# Shaping a nanobody against a YhcH/YjgK/YiaL family protein

The target is a Clostridium protein of the YhcH/YjgK/YiaL family, or possibly one domain of it. Its binding site is mostly strands and loops, where hydrophobic side chains lie among polar and charged ones.

Target sequence: MIFGDINNLGDMEKSLPGPILKTINYLKNNDFLNMKAGVYEIEGNDIFAQVIDATTKEKNDAKPEVHKKYIDVQFSVEGKEKIGFARDTGNNKITEDLLDEKDIKFYENAENEIDLIMKPGNFAVLFPNDVHRPACSVGTPESIRKVIVKVNTALL

Starting nanobody: QVQLQESGGGLVQAGGSLRLSCAASRSWVIDFENNWYRQPPGMQRELVATIDEDGSTDYADSVKGRFTISRDRARNTVYLQMNSLKPEDTGVYYCNALFSFDYYDFEFDYWGQGTQVTVSS

This is the structural model for those sequences.
């Protein structure tokens, strides 16, 4: 997992894989507040963006998830979101496995979960072994805008 | 933005065949979940066929063995081959592309305008 701020990358750019750096540059160079929610191509089906409007919810109403084919680059545009994060231990109880159909698997809970506080300009790079529980409220439920960029693992 | 355009509808006699096409405006759209729905006269829209990103297919029981969904990456097109058509297959057929990687209430679905299929007895 990589957590950062597009307004303060500093020396982090030297450590980012090329496809991830391309994604971070896309996030820096677009005005997502003025874009319609929807799906946008960056590099065919290898890299694409989802511009999303959502309402945050209580942590217990969200499920931890993993992906297999795509890396998530989650980016906060507006509002605050809590994303639960854990390394995948192999011990979490699976509640639904749709990896082959939809590139997603859900767990009931995740061991050793920590909270990432997402504020505007923050991003999180979540690899296949990074369990994440998105759309959790920091306090009370609130409206957020976020971008999720899907990056095909085959590019790494 | 993603756009979908259906074609290939029309009038056909019972027992006949039609091939519907769904052309996508972007090449990558057909690599994800693509669906065919139909809306029979006076009824709700119903799912007819699905093709997932791994190429797995699924069908409504009423059309199994008669209909085949497929994709052609070179033409950016999803097809519905409809054989042994029945009057009950009459309706407006819609193609749909669905982006549903996360389960927390933000799916992006794109719909075509529909094409009329009429099966006469």
């Amino acid at each position: 997992m990589i957590f950062g701020d597009i307004n303060n990358l500093g020396d982090m750019e030297k450590s980012l894989p090329g496809p991830i750096l391309k994604t971070i540059n896309y996030l820096k160079n677009n005005d997502f507040l003025n874009m319609k929610a929807g799906v946008y191509e960056i590099e065919g089906n290898d890299i694409f963006a989802q511009v999303i409007d959502a309402t945050t919810k209580e942590k217990n109403d969200a499920k931890p998830e993993v992906h297999k084919k795509y890396i998530d680059v989650q980016f906060s545009v507006e509002g605050k979101e809590k994303i639960g994060f854990a390394r995948d231990t192999g011990n979490n109880k699976i509640t639904e496995d749709l990896l082959d159909e939809k590139d997603i698997k859900f767990y009931e809970n995740a061991e050793n979960e920590i909270d990432l506080i997402m504020k505007p300009g923050n991003f999180a790079v979540l690899f296949p072994n990074d369990v994440h529980r998105p759309a959790c409220s920091v306090g009370t439920p609130e409206s957020i805008r976020k971008v999720i960029v899907k990056v095909n693992t085959a590019l790494l | 933005q993603v756009q979908l355009q259906e074609s290939g509808g029309g009038l056909v006699q019972a027992g006949g065949s039609l091939r519907l096409s769904c052309a996508a405006s972007r090449s990558w759209v057909i690599d994800f979940e693509n669906n065919w729905y139909r809306q029979p006269p006076g009824m709700q829209r119903e799912l007819v066929a699905t093709i997932d990103e791994d190429g797995s297919t699924d069908y409504a029981d009423s059309v199994k063995g008669r209909f085949t969904i497929s994709r052609d990456r070179a033409r950016n097109t999803v097809y519905l081959q409809m054989n042994s058509l029945k009057p009950e297959d009459t309706g407006v057929y819609y193609c749909n592309a669905l982006f549903s990687f996360d389960y927390y209430d933000f799916e992006f679905d794109y719909w075509g305008q529909g094409t009329q299929v009429t099966v006469s007895s």

Every structure and binding outcome here is computed, with nothing measured at the bench. Residues are numbered sequentially along each chain, without an antibody numbering scheme.

Initially, the binder's CDR1 loop rests W28 against target V39, E41, G44 and N45. Its CDR3 loop spreads aromatic rings across target residues including V39, F48, I52 and F106.

## Round 1

Q: Would ordering Y103V give us a better binder than the starting design?

A: No, a worse one is predicted. Y103, in CDR3, lies against target F106, and with valine no reliable binding arrangement emerges. The lost ring may matter in this setting.

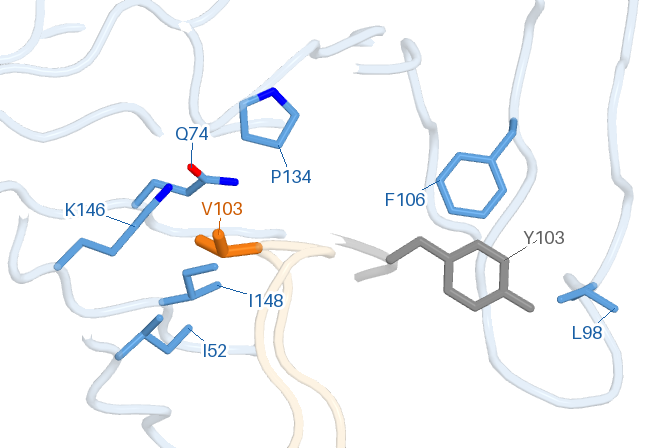
Y103V, laid onto the earlier pose near target F106, P134 and I148, with the old side chain gray, the new one orange and target residues blue. Dashes in these pictures mark polar contacts in a single prediction; the text counts only contacts that most of the models share.

## Round 2

Q: Would S100G+Y103H be preferred over the best design so far for engaging the target?

A: No, the starting design is expected to bind better. In CDR3, S100 grazes target K102 and Y103 meets target F106, but the variant's placement is uncertain. Glycine may loosen the loop and histidine offers a smaller, more polar ring, though we cannot separate their effects.

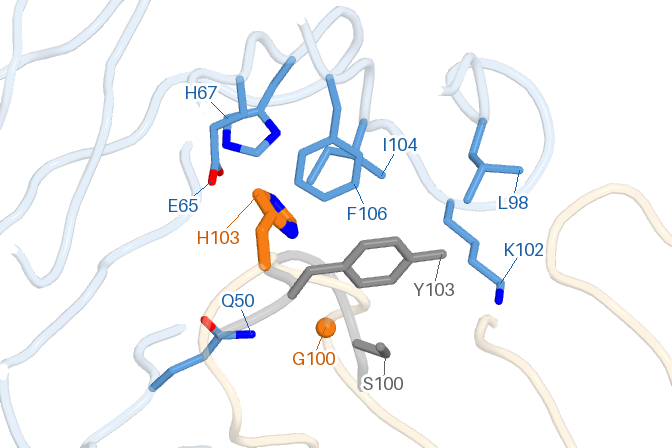
S100G+Y103H, with target E65, K102 and F106.

## Round 3

Q: Is F106I a gain or a loss for binding?

A: Seemingly a gain, as modelled. The binder's F106, in CDR3, rests on target I52, whereas isoleucine only brushes target I52 and D53. Elsewhere, binder E53 in CDR2 gains a salt bridge to target K69. The benefit may come from the binder settling differently, since local packing hardly explains it. F106I is carried forward.

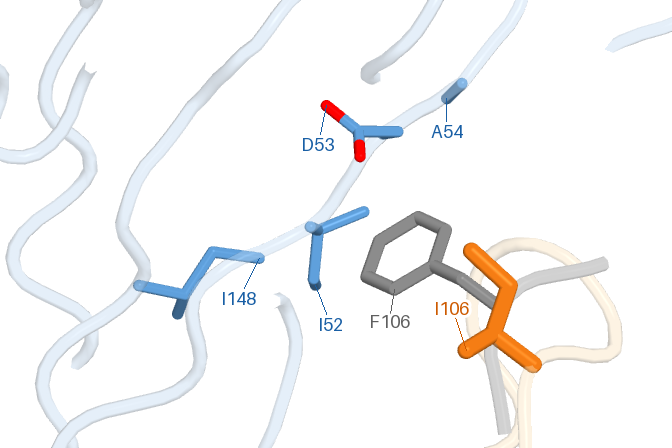
F106I, with target I52, D53 and A54.

## Round 4

Q: Would F99W give us a better binder than we have now?

A: No, the prediction is far worse. F99, in CDR3, sits on target V39, a hydrophobic strand residue. With tryptophan, the complex has no dependable pose, perhaps because the larger ring does not fit.

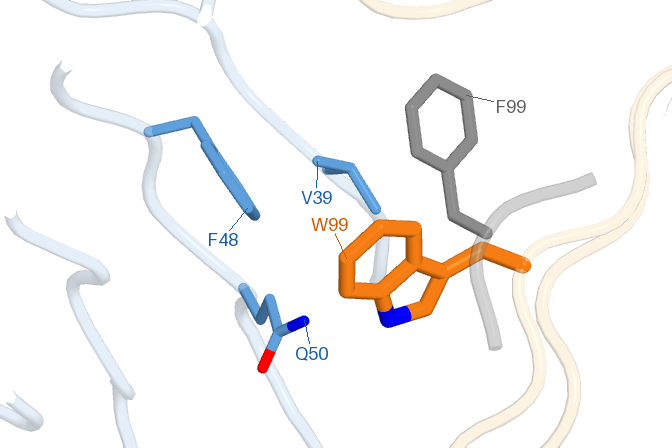
F99W, with target V39, F48 and Q50.

## Round 5

Q: Would F99S be preferred over the best design so far?

A: No, the design with F99 is predicted to bind far better. Small, polar serine offers little to cover target V39, and the placement is again uncertain. With both a larger and a smaller residue losing, phenylalanine seems well matched to this spot.

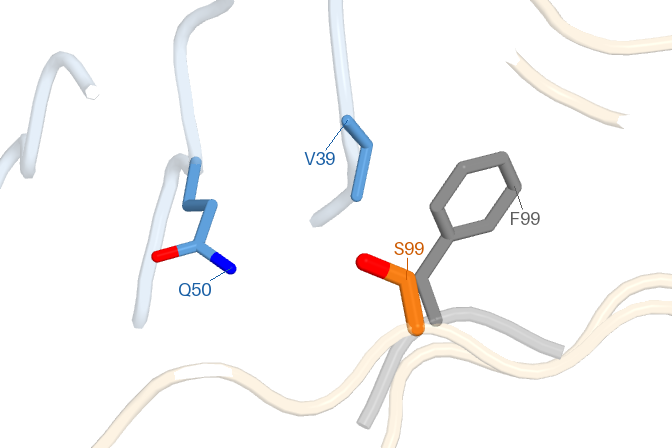
F99S, with target V39 and Q50.

## Round 6

Q: Does F32T look like a gain or a loss?

A: A large loss, by computation. F32, in CDR1, leans on target N45 and F48, and the threonine variant finds no convincing pose. Giving up that packing for a small, polar side chain may be costly in this design.

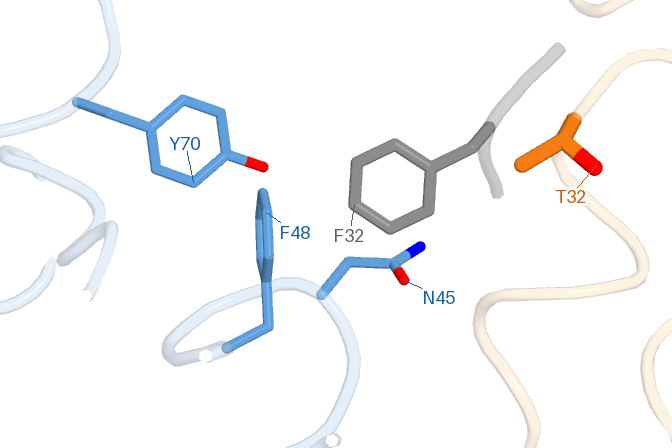
F32T, with target N45, F48 and Y70.

## Round 7

Q: Would ordering Y104I get us a better binder?

A: No, we expect a far worse one. Y104, in CDR3, has no consistent contact with the target at this stage, yet the isoleucine variant cannot be placed reliably. The contacts do not explain this result.

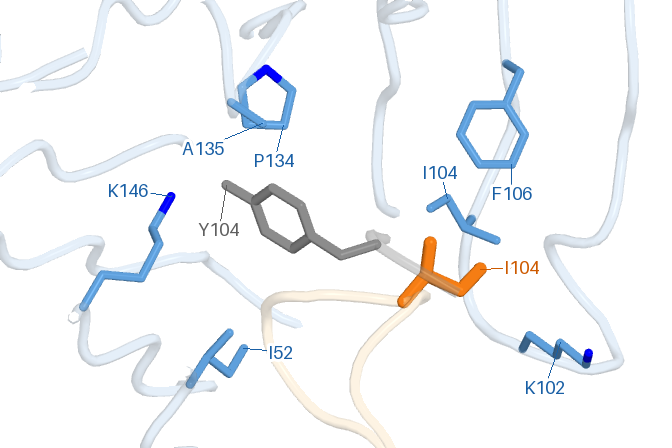
Y104I, laid onto the earlier pose near target I52, P134 and K146.

## Round 8

Q: Would Y103S engage the target better than the best design so far?

A: No; neither is predicted to bind better. By now Y103 lies against target P134 and I148 and hydrogen-bonds to target K146. Serine instead bonds to target E65, while binder Y104 takes over the packing on P134 and I148, and binder F101 leaves target F48. The neighboring tyrosine may be compensating for the missing ring. We keep Y103.

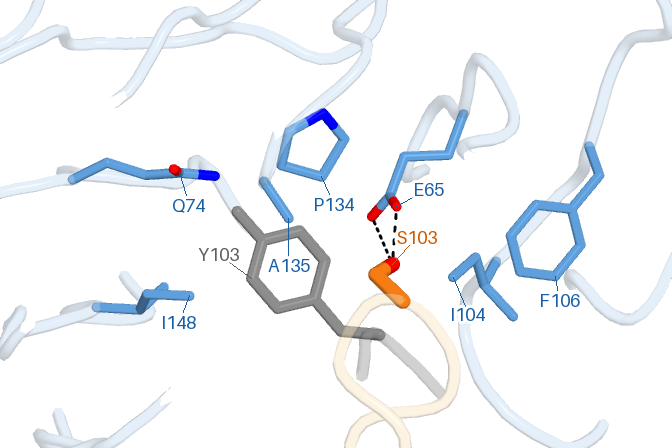
Y103S, with target E65, P134 and I148.

## Round 9

Q: Would you call I106N a gain or a loss?

A: A large predicted loss. Binder I106 only skims target I52 and D53, but asparagine leaves the complex without a credible pose. Phenylalanine and isoleucine are both accommodated, which suggests that this position needs a hydrophobic side chain.

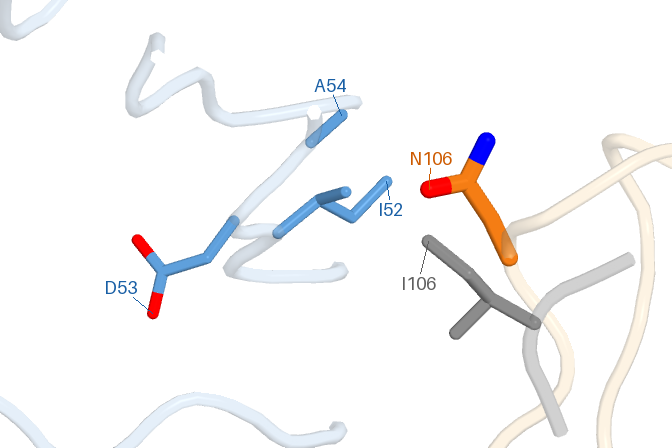
I106N, with target I52, D53 and A54.

## Round 10

Q: Would F32V+Y103V give us a better binder than we have now?

A: Yes, a better one is predicted, and the pose shifts. V32 gives up the contacts of F32 with target N45 and F48 and makes no steady replacement. V103 trades tyrosine's contacts with target P134, I148 and K146 for packing on target F106 and a backbone hydrogen bond to target K57.

Elsewhere, binder Q1 bonds to the backbone of target E41, binder V2 meets target V39, and binder R26 settles against target E41. Binder W28 loses its bond to target E41 and its packing on target G44, and the salt bridge from binder E53 to target K69 disappears.

Y103V alone loses in the starting design, and so does F32T in round 6, so these positions seem to depend on their surroundings and the pose. Neither substitution can take sole credit, and both are carried forward.

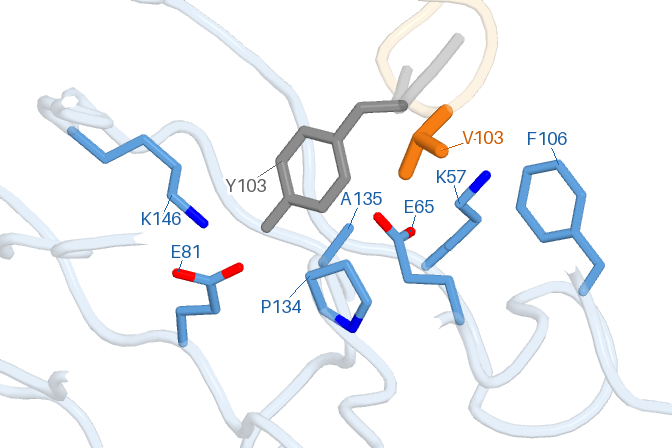
Y103V, with target K57, F106 and P134.

## Round 11

Q: Would R26H be preferred over the best design so far?

A: Yes, it is expected to bind better. R26, in CDR1, lies along target E41, G44 and N45 and forms a salt bridge with E41. Histidine keeps the packing on E41 and G44 and hydrogen-bonds to E41. A compact ring may suit this edge better than a long, flexible side chain, even without the salt bridge. R26H stays.

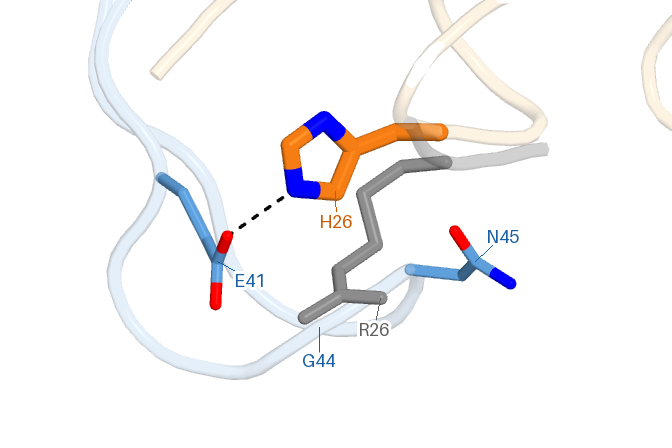
R26H, with target E41, G44 and N45.

## Round 12

Q: Is I106F a gain or a loss for binding?

A: Apparently a gain, in the prediction. Isoleucine now rests on target I52, while phenylalanine covers target A37, I52 and D53. Binder Y104 also gains packing on target P134, and binder F108 exchanges target A37 for V39. This reverses round 3, plausibly because the shifted pose gives the ring more surface to cover. We keep I106F.

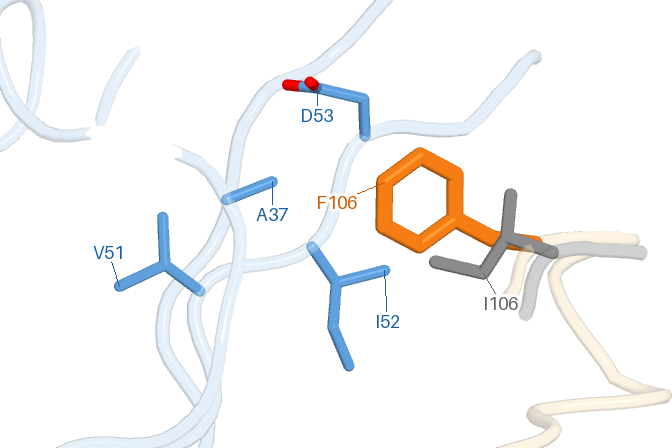
I106F, with target A37, I52 and D53.

## Round 13

Q: Would ordering V103S improve on what we have?

A: No, an equivalent binder is predicted. Serine keeps the backbone hydrogen bond to target K57 and swaps packing on target F106 for a hydrogen bond to target E65. The two interactions may roughly balance, and V103 remains.

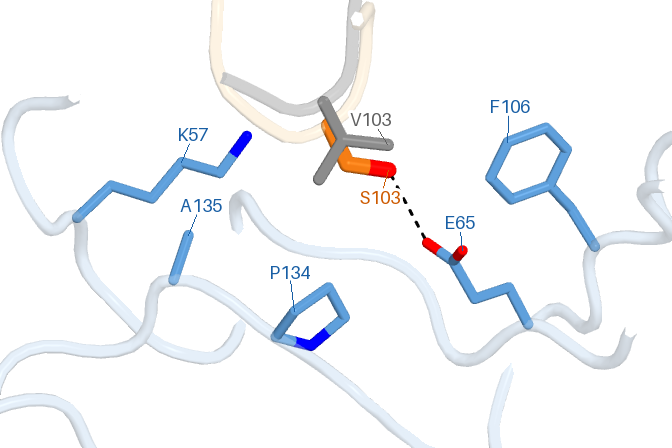
V103S, with target K57, E65 and F106.

## Round 14

Q: Would Y104F be preferred for engaging the target?

A: No, the best design so far is computed to bind far better. Y104 now nestles among target I52, A54, P134, A135, K146 and I148, and hydrogen-bonds to K146. Phenylalanine keeps that packing but lacks the hydroxyl and loses the bond.

Meanwhile, binder V103 gains contact with target P134, binder S27 trades packing on target N45 for a hydrogen bond, and binder W28 loses its bond to the backbone of target G44. The hydroxyl probably helps anchor this pose, although the K146 bond cannot account for the earlier loss with isoleucine.

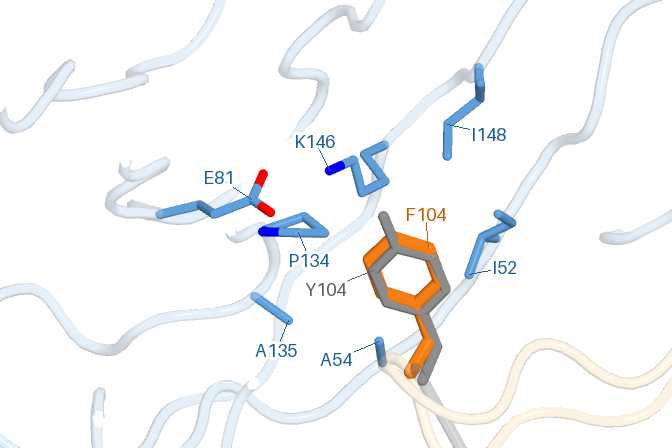
Y104F, with target I52, P134, K146 and I148.

## Round 15

Q: How would you judge F101N+F108W, as a gain or a loss?

A: As a large loss in modelled binding. Both positions are in CDR3. F101 lies on target Q50 and I52, whereas asparagine holds no steady contact. W108 extends phenylalanine's reach from target G38 and V39 to A37, Q50, V51 and I52 as well.

Binder F99 gains contact with target Q50, but binder H26 leaves target G44. Binder S27 loses its packing and backbone bond to target N45, while forming another hydrogen bond there. Either the missing ring or the added bulk could be responsible.

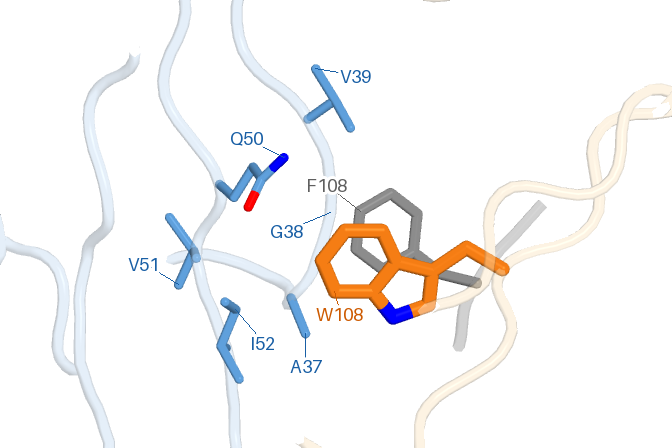
F108W, with target A37, V39, Q50 and I52.

## The best design and what the target wants

The best design is the one from round 12, which differs from the start by R26H+F32V+Y103V. It is predicted to bind far better than the starting nanobody, with a confidently modelled interface.

Final sequence: QVQLQESGGGLVQAGGSLRLSCAASHSWVIDVENNWYRQPPGMQRELVATIDEDGSTDYADSVKGRFTISRDRARNTVYLQMNSLKPEDTGVYYCNALFSFDVYDFEFDYWGQGTQVTVSS

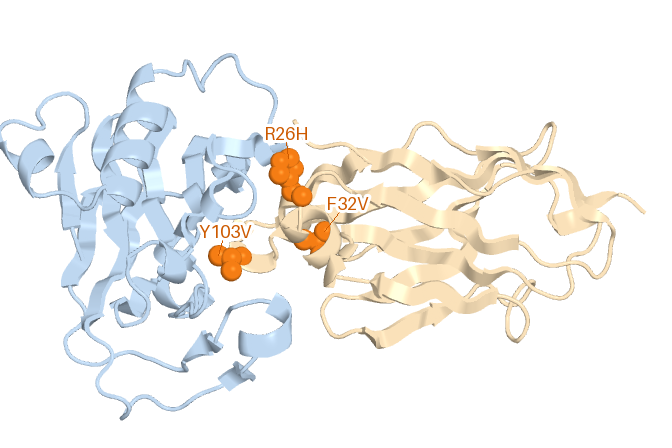
The whole final complex, with the target pale blue, the binder pale orange and side chains that differ from the start as orange spheres.

The predictions favor an aromatic CDR3 spread over the target's strands. Binder F99 covers target V39, and binder Y104 fills the patch around target P134 and I148 while bonding to K146. Binder position 106 favors a hydrophobic side chain beside target I52, with phenylalanine preferred in the final pose. Binder F101 on target Q50 and I52, and binder F108 on target G38 and V39, complete the cover, though they are tested only together.

In CDR1, histidine is favored over arginine at position 26, beside target E41. Binder S27 and W28, never varied, hold the target's G44 and N45 loop. Position 103 accepts valine or serine in this pose, with its backbone bonding to target K57.

The predictions argue against tryptophan or serine at binder position 99, isoleucine or phenylalanine at 104, asparagine at 106, and F101N+F108W. F32T also loses in the earlier pose. Preferences at 32, 103 and 106 appear to depend on the rest of the binder, so they deserve another look whenever the pose moves.